The target was a DUF2811 domain-containing protein from Cyanophyceae.

Target sequence: MQLNVSVLAEIPEDLHNALNGFLETHPTWDQDRMYAAALSLFLLQNGQKEGDQTPSRIYLDTLFDYAR

Starting minibinder sequence: SNGEILSKAEIKEDVKFPLEYIHANIDGDKEFMASVSKKELIERMERLKPHGTEDQKKSIDEYIKYLKSGETPTREAALNAVRALTAILIAAQ

Predicted complex (target, then binder):
């Protein structure tokens, strides 16, 4: 069980257009799912906090246990 | 080979376990890693390779090489394998 937060962020228009293109061709994905996957992967790659398994758990849940 | 082409559903099933293992590798979960049949893990990864690009196949092969040798995969090899397997999964959706 996990609580969600809302975040206001600005991204380049070209990136947003690319995201929309992806979502149009992948109906089992939505914006929330994409951001969770992308952020968790970035943190996994660049966050070297020993013992913090949160990025891995979120990434796997997003890929396999996302019911939307 | 004999045209071993997995369906989309089969790809989703076959990719999950390898991704769980590689994430355990990245997270340093040695107990989980030791509990896993490396032979079955390699078989699943081999079945997924035909669905990847040449670069994705290379990344998967690098990881399999570690599994066969018994050496602990590097973080870089693990991350490359995560990206390759994820790409195969997403392309199948």
């Amino acid at each position: 069980m996990q609580l969600n937060v809302s975040v206001l962020a600005e991204i380049p228009e070209d990136l947003h257009n690319a995201l929309n293109g992806f979502l149009e061709t992948h109906p089992t994905w939505d914006q929330d799912r994409m951001y969770a996957a992308a952020l968790s992967l970035f943190l996994l790659q660049n966050g070297q906090k020993e013992g913090d398994q949160t990025p891995s758990r979120i990434y796997l849940d997003t890929l396999f246990d996302y019911a939307r | 080979s004999n045209g071993e082409i997995l369906s989309k559903a089969e790809i989703k099933e076959d990719v999950k376990f390898p991704l769980e293992y590689i994430h355990a590798n990245i997270d340093g979960d040695k107990e989980f890693m030791a509990s896993v049949s490396k032979k079955e893990l390699i078989e699943r990864m081999e079945r997924l390779k035909p669905h990847g690009t040449e670069d994705q196949k290379k990344s998967i092969d690098e990881y399999i090489k570690y599994l066969k040798s018994g050496e602990t995969p590097t973080r870089e090899a693990a991350l490359n394998a995560v990206r390759a397997l994820t790409a195969i999964l997403i392309a199948a959706q």

All structures and changes in binding described here were predicted by computation, and none was measured.

## Step 1

The starting design, the first baseline, received L19M+I26K+T86M. Binder Leu19 had rested on target Phe64 and Ile26 on target Leu44, while Thr86 had touched target Tyr59 and Leu63 and hydrogen-bonded to the tyrosine.

In this variant, the predicted association with the target was weaker than in the baseline, which was retained. No reliable binding pose emerged. Placing a charge beside a leucine or removing the threonine hydroxyl may have hurt, but the effects could not be separated.

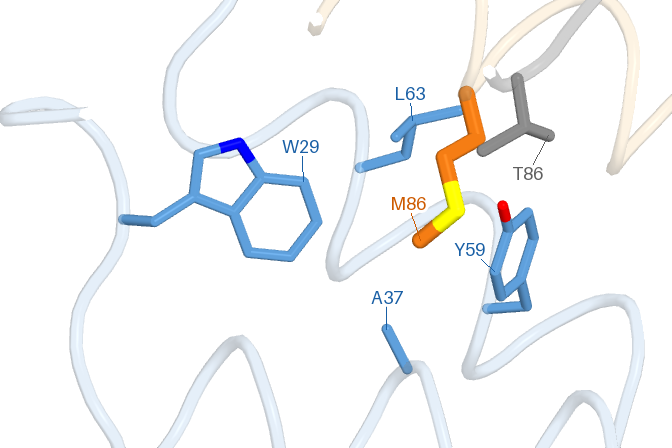
T86M is shown with target Trp29, Ala37, Tyr59 and Leu63, with the old side chain in gray, the new one in orange and target residues in blue. Only one of the repeated predictions is pictured each time, with dashes for its possible hydrogen bonds; the text counts only contacts that most of the models share.

## Step 2

R75E+V82F+L89A altered binder helix 5. Arg75 had hydrogen-bonded to the backbone of target Leu44, Val82 had touched target Tyr59, and Leu89 had lain against target Leu63 and Phe64.

The prediction flagged this variant as probably looser than the baseline, and it was dropped. The binder could not be placed with confidence. Plausible causes included glutamate's inability to donate a hydrogen bond, crowding by phenylalanine and the smaller nonpolar surface of alanine.

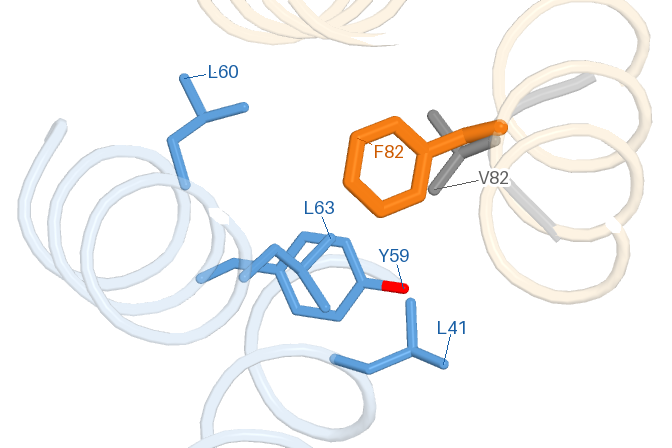
V82F is shown with target Leu41, Tyr59, Leu60 and Leu63, with the variant superimposed on the baseline pose.

## Step 3

V15I+K16R+H23L altered binder helix 1. Val15 and Lys16 had both touched target Phe64. His23 had sat against target Ser56, Tyr59 and Leu60, hydrogen-bonding to the serine.

For this variant, binding was expected to be far stronger than the baseline's, and all three mutations were carried forward. Ile15 and Arg16 stayed on Phe64, and the arginine added a salt bridge to target Asp65. Leu23 contacted target Leu44, Ser56 and Leu60, while binder Ile26 lost its contact with Leu44. The new charge pair and a nonpolar side chain between two target leucines probably helped, although neither was tested alone.

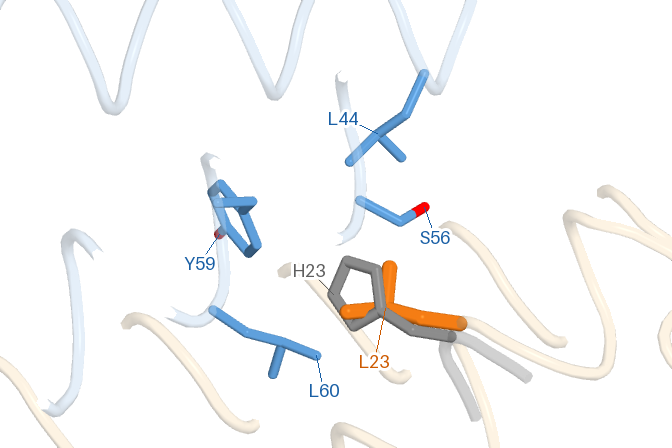
H23L is shown with target Leu44, Ser56, Tyr59 and Leu60.

## Step 4

P18I+E20V also lay in binder helix 1. Pro18 had made no persistent contact with the target, and Glu20 had leaned on target Leu60.

In this variant, the binder's modelled hold on the target was stronger, and it became the baseline. Ile18 likewise lacked a steady partner, Val20 stayed on Leu60, and binder Thr86 kept its hydrogen bond to target Tyr59 but no longer packed against it. These contacts did not explain the gain. Removing proline, which interrupts helical hydrogen bonding, may have steadied the helix.

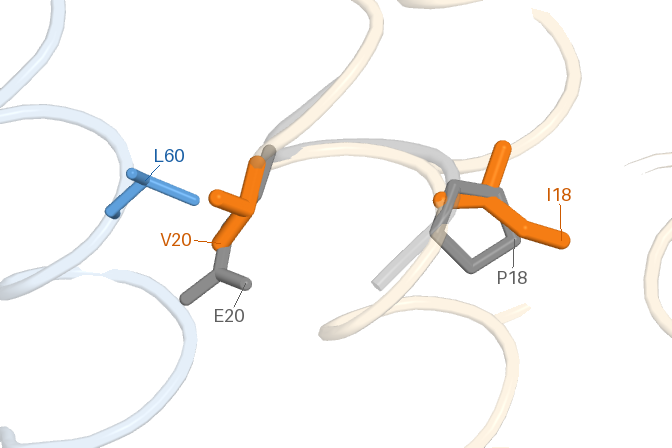
P18I+E20V is shown with target Leu60.

## Step 5

The next mutations were K12F+I15W+D29Q. Binder Lys12 and Ile15 had both contacted target Phe64, and Asp29, in a binder loop, had grazed target Gln53.

For the complex, this combination was predicted to reduce affinity sharply, and it was discarded. No dependable pose was obtained. Two large rings introduced around the same target phenylalanine may have overcrowded it.

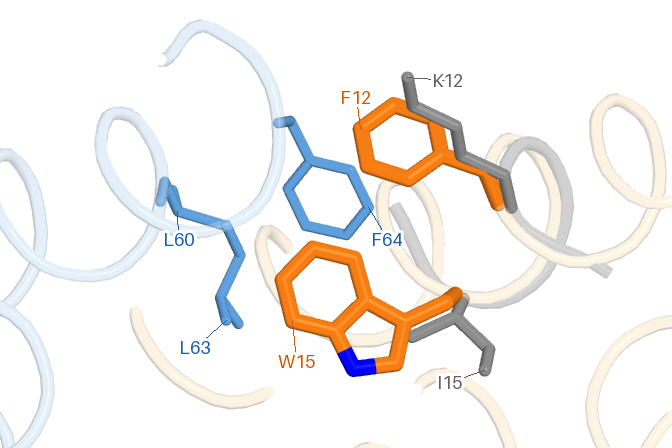
K12F+I15W is shown with target Leu60, Leu63 and Phe64, with the variant superimposed on the baseline pose.

## Step 6

K12Y+R75H replaced two basic binder residues. Lys12 had touched target Phe64, and in this baseline Arg75 had hydrogen-bonded to the target backbone at both Leu44 and Gln45.

The variant's computed association was about as strong as that of the baseline, which stayed in place. Tyr12 only brushed Phe64, while His75 preserved the backbone bonds. This suggested that another hydrogen-bond donor could stand in for arginine.

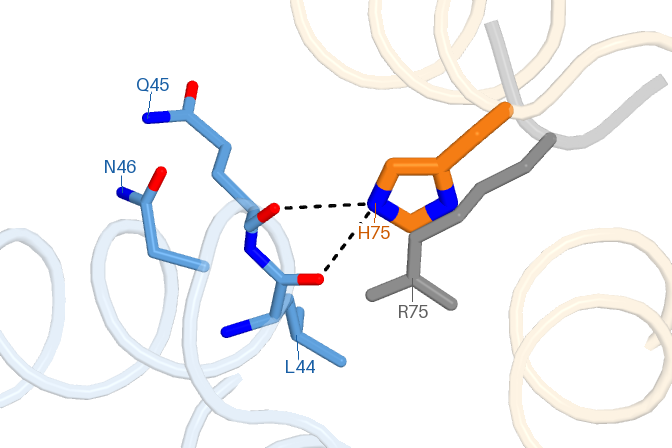
R75H is shown with target Leu44, Gln45 and Asn46.

## Step 7

This step introduced V20L+I90V+Q93F. Binder Val20 had contacted target Leu60, Ile90 had rested on target Phe22 and Trp29, and Gln93 had hydrogen-bonded to target Thr28 and Trp29.

Modelling marked the variant as probably looser than the baseline, and it was not kept. Leu20 still reached Leu60, but Val90 retained only Phe22, and Phe93 merely skimmed Thr28. The cost may have come from releasing Trp29 and losing the glutamine's hydrogen bonds, which a phenyl ring cannot replace.

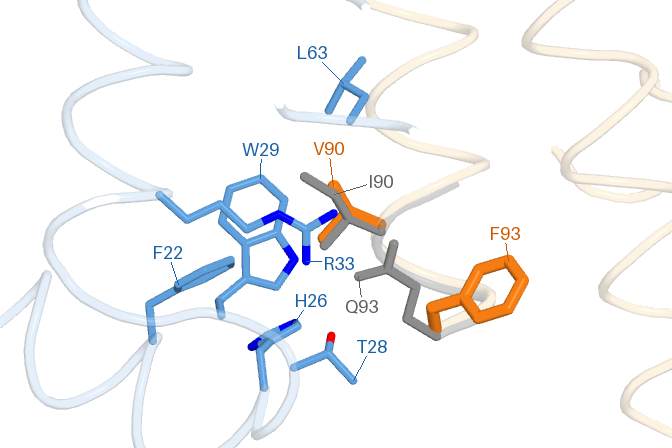
I90V+Q93F is shown with target Phe22, His26, Thr28, Trp29, Arg33 and Leu63.

## Step 8

R83L+T86W exchanged two polar residues of binder helix 5. Arg83 had hydrogen-bonded to target Gln45, while Thr86 had hydrogen-bonded to target Tyr59 and touched target Leu63.

Binding was expected to be weaker than the baseline's, so the pair was set aside. Leu83 met target Leu41, and Trp86 spread across target Ala37, Leu41, Tyr59 and Leu63. Both hydrogen bonds disappeared, and the broader nonpolar contact apparently did not offset their loss or the added bulk.

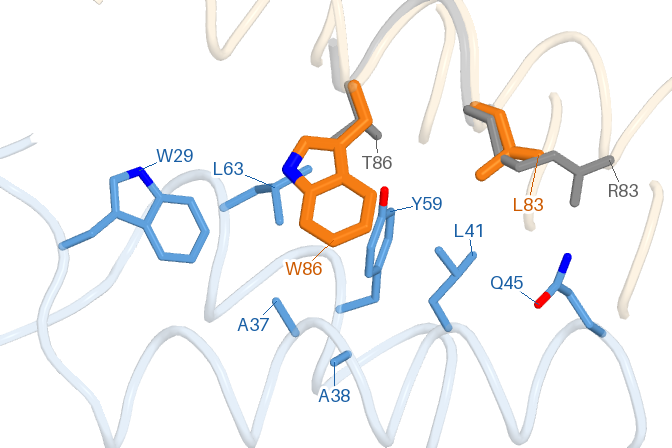
R83L+T86W is shown with target Trp29, Ala37, Ala38, Leu41, Gln45, Tyr59 and Leu63.

## Step 9

I15V+L79F+R83F spanned both contacting helices of the binder. Ile15 had touched target Phe64, Leu79 had lain against target Gln45, and Arg83 had hydrogen-bonded to that glutamine.

The binder's predicted hold was essentially unchanged, and the baseline stood. Val15 kept Phe64, both new phenylalanines contacted target Leu41 and Gln45, and Phe79 also reached target Leu44. Binder Ile26 replaced Leu23 against Leu44. The extra packing may have balanced the missing hydrogen bond.

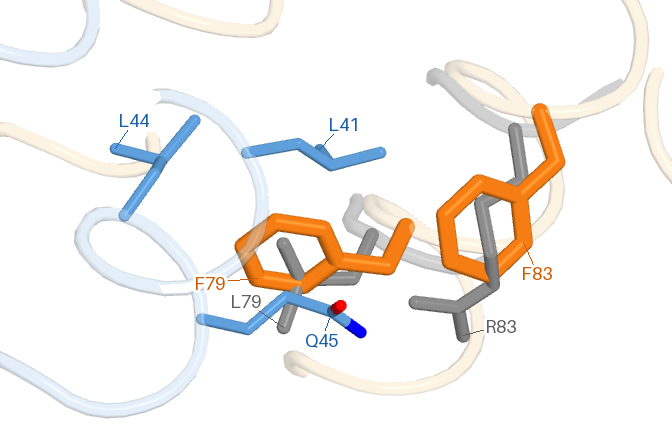
L79F+R83F is shown with target Leu41, Leu44 and Gln45.

## Step 10

R83K+I90V shortened two binder side chains. Arg83 had hydrogen-bonded to target Gln45, and Ile90 had contacted target Phe22 and Trp29.

The pair was computed to be roughly affinity-neutral and was not adopted. Lys83 made only glancing contact with target Leu41 and Gln45, while Val90 kept both aromatic partners. The arginine's hydrogen bond therefore seemed dispensable, and valine alone seemed an unlikely explanation for step 7.

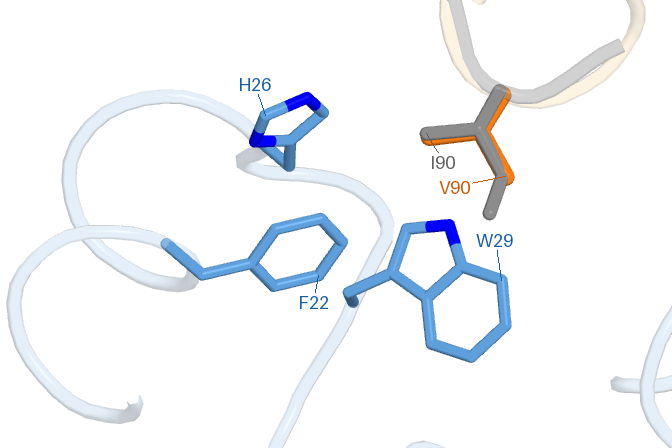
I90V is shown with target Phe22, His26 and Trp29.

## Step 11

R16L+L79N+Q93F followed. Binder Arg16 had touched target Phe64 and paired with target Asp65, Leu79 had contacted target Gln45, and Gln93 had hydrogen-bonded to target Thr28 and Trp29.

In this variant, the predicted association was far weaker than in the baseline, which was retained. Leu16 kept Phe64 without the salt bridge, and Phe93 again only grazed Thr28. Asn79 stayed against Gln45 and added a backbone hydrogen bond with it, and binder Arg75 gained one to the backbone of target Gly47. The polar contacts lost at positions 16 and 93 probably outweighed these additions.

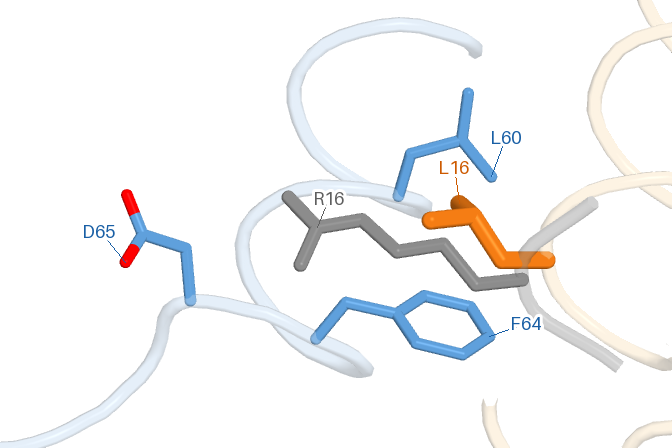
R16L is shown with target Leu60, Phe64 and Asp65.

## Step 12

This step combined V20E+R75K+V82I. Binder Val20 had touched target Leu60, Arg75 had bonded to the backbone of target Leu44 and Gln45, and Val82 had rested on target Tyr59.

Predicted binding was probably indistinguishable from the baseline's, and nothing was carried forward. Glu20 and Ile82 kept the same partners, while Lys75 bonded to the Leu44 backbone and lay against Gln45. Lysine apparently sufficed as a donor. The tolerated return of Glu20 hinted that P18I had mattered more in step 4.

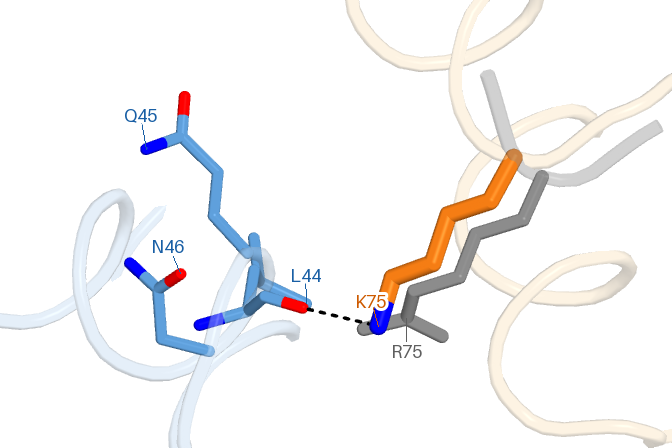
R75K is shown with target Leu44, Gln45 and Asn46.

## Step 13

The baseline next received D27L+R75E+L89F. Binder Asp27 had touched target Gln53 and hydrogen-bonded to target Ser56. Arg75 had engaged the backbone of target Leu44 and Gln45, and Leu89 had contacted target Leu63 and Phe64.

Binding was expected to be far weaker than the baseline's, and the variant was dropped. Leu27 touched target Lys49 and Gln53, Glu75 formed a salt bridge with Lys49, and Phe89 kept the leucine's partners. The new charge pair seemingly could not compensate for the lost hydrogen bonds to Ser56 and the target backbone.

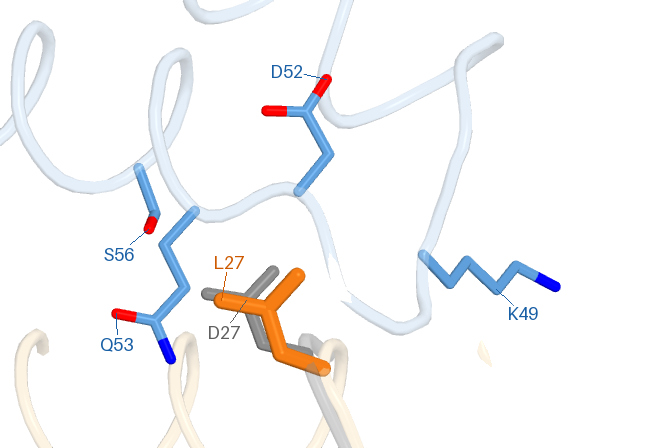
D27L is shown with target Lys49, Asp52, Gln53 and Ser56.

## Step 14

D29T+R75F+I90H altered a binder loop and helix 5. Asp29 had brushed target Gln53, Arg75 had bonded to the backbone of target Leu44 and Gln45, and Ile90 had sat against target Phe22 and Trp29.

The binder's modelled hold was much weaker, so the baseline remained. Thr29 gained a hydrogen bond to Gln53, but Phe75 only leaned on Gln45, and His90 kept just Trp29. Losing the donor at 75 and placing a polar ring in an aromatic patch were both plausible causes.

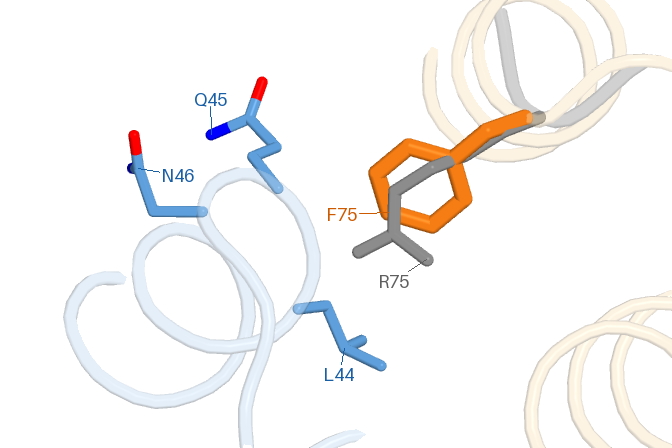
R75F is shown with target Leu44, Gln45 and Asn46.

## Step 15

R16K+I90E changed binder Arg16, which had contacted target Phe64 and Asp65, and binder Ile90, which had touched target Phe22 and Trp29.

The pair was predicted to reduce affinity and was discarded. Lys16 kept Phe64 but formed no salt bridge despite its charge. Glu90 left Phe22, touched target His26 and hydrogen-bonded to Trp29. Binder Gln93 lost its own bond to Trp29, and binder Leu79 gained contact with target Leu44. Lysine's shorter reach and a carboxylate among aromatic rings may both have contributed.

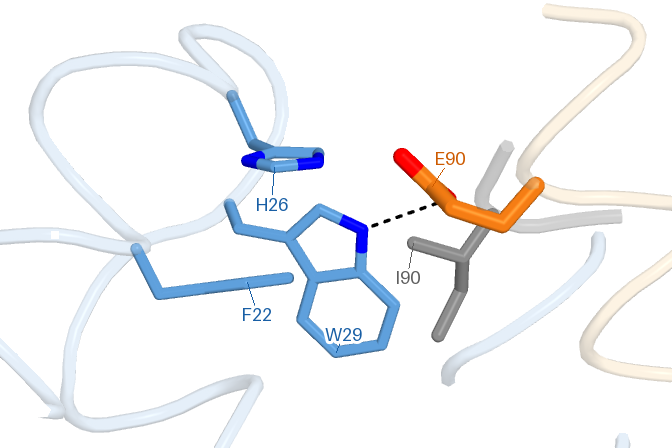
I90E is shown with target Phe22, His26 and Trp29.

## Step 16

D27N+L79F changed binder Asp27, which had touched target Gln53 and hydrogen-bonded to target Ser56, and binder Leu79, which had contacted target Gln45.

The computed association was about as strong as in the baseline, which was kept. Asn27 preserved both interactions, suggesting that hydrogen bonding mattered more than charge there. Phe79 reached target Leu41, Leu44 and Gln45, again without evident benefit.

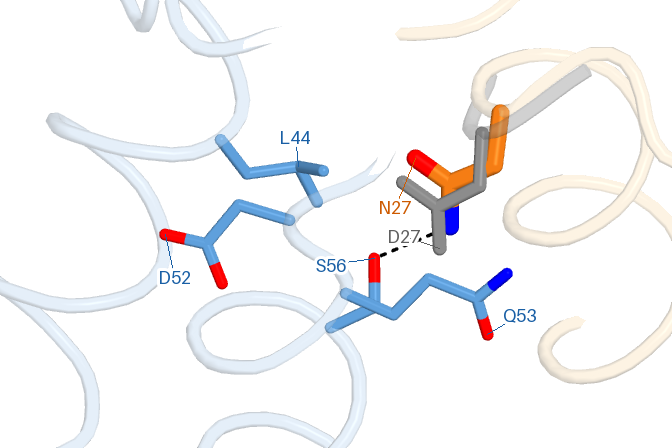
D27N is shown with target Leu44, Asp52, Gln53 and Ser56.

## Final design and target preferences

The best design came from step 4 and carried V15I+K16R+P18I+E20V+H23L. Its interface was modelled with confidence, and its predicted binding was far stronger than that of the starting design.

Final sequence: SNGEILSKAEIKEDIRFILVYILANIDGDKEFMASVSKKELIERMERLKPHGTEDQKKSIDEYIKYLKSGETPTREAALNAVRALTAILIAAQ

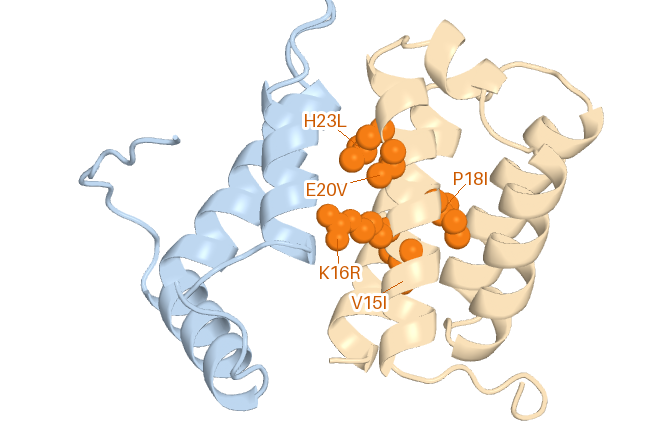
The final complex is shown with the target in pale blue, the binder in pale orange and the side chains that differ from the start as orange spheres.

The predictions favored two binder helices presenting moderately sized nonpolar side chains. On helix 1, Ile15 and Leu19 met target Phe64, Val20 and Leu23 met target Leu60, and Leu23 also reached target Leu44. Avoiding proline at position 18 probably supported this helix. On helix 5, Val82 met target Tyr59, Leu89 met target Leu63 and Phe64, and Ile90 met target Phe22 and Trp29.

Around this core, the predictions favored specific polar binder residues: arginine at 16 for target Asp65, aspartate or asparagine at 27 for target Ser56, and a donor at 75 (arginine, histidine or lysine) for the target backbone around Leu44. Thr86 suited target Tyr59, and Gln93 suited target Thr28 and Trp29. Binder positions 20, 79 and 83 appeared more permissive.

Disfavored variants carried large rings at binder positions 15, 82 or 86, polar residues at 90, or side chains that gave up the polar contacts at 16, 27, 75 or 93. Because mutations were always combined, these assignments remained inferences. Overall, the predictions favored preserving the polar contacts over trading them for more nonpolar surface.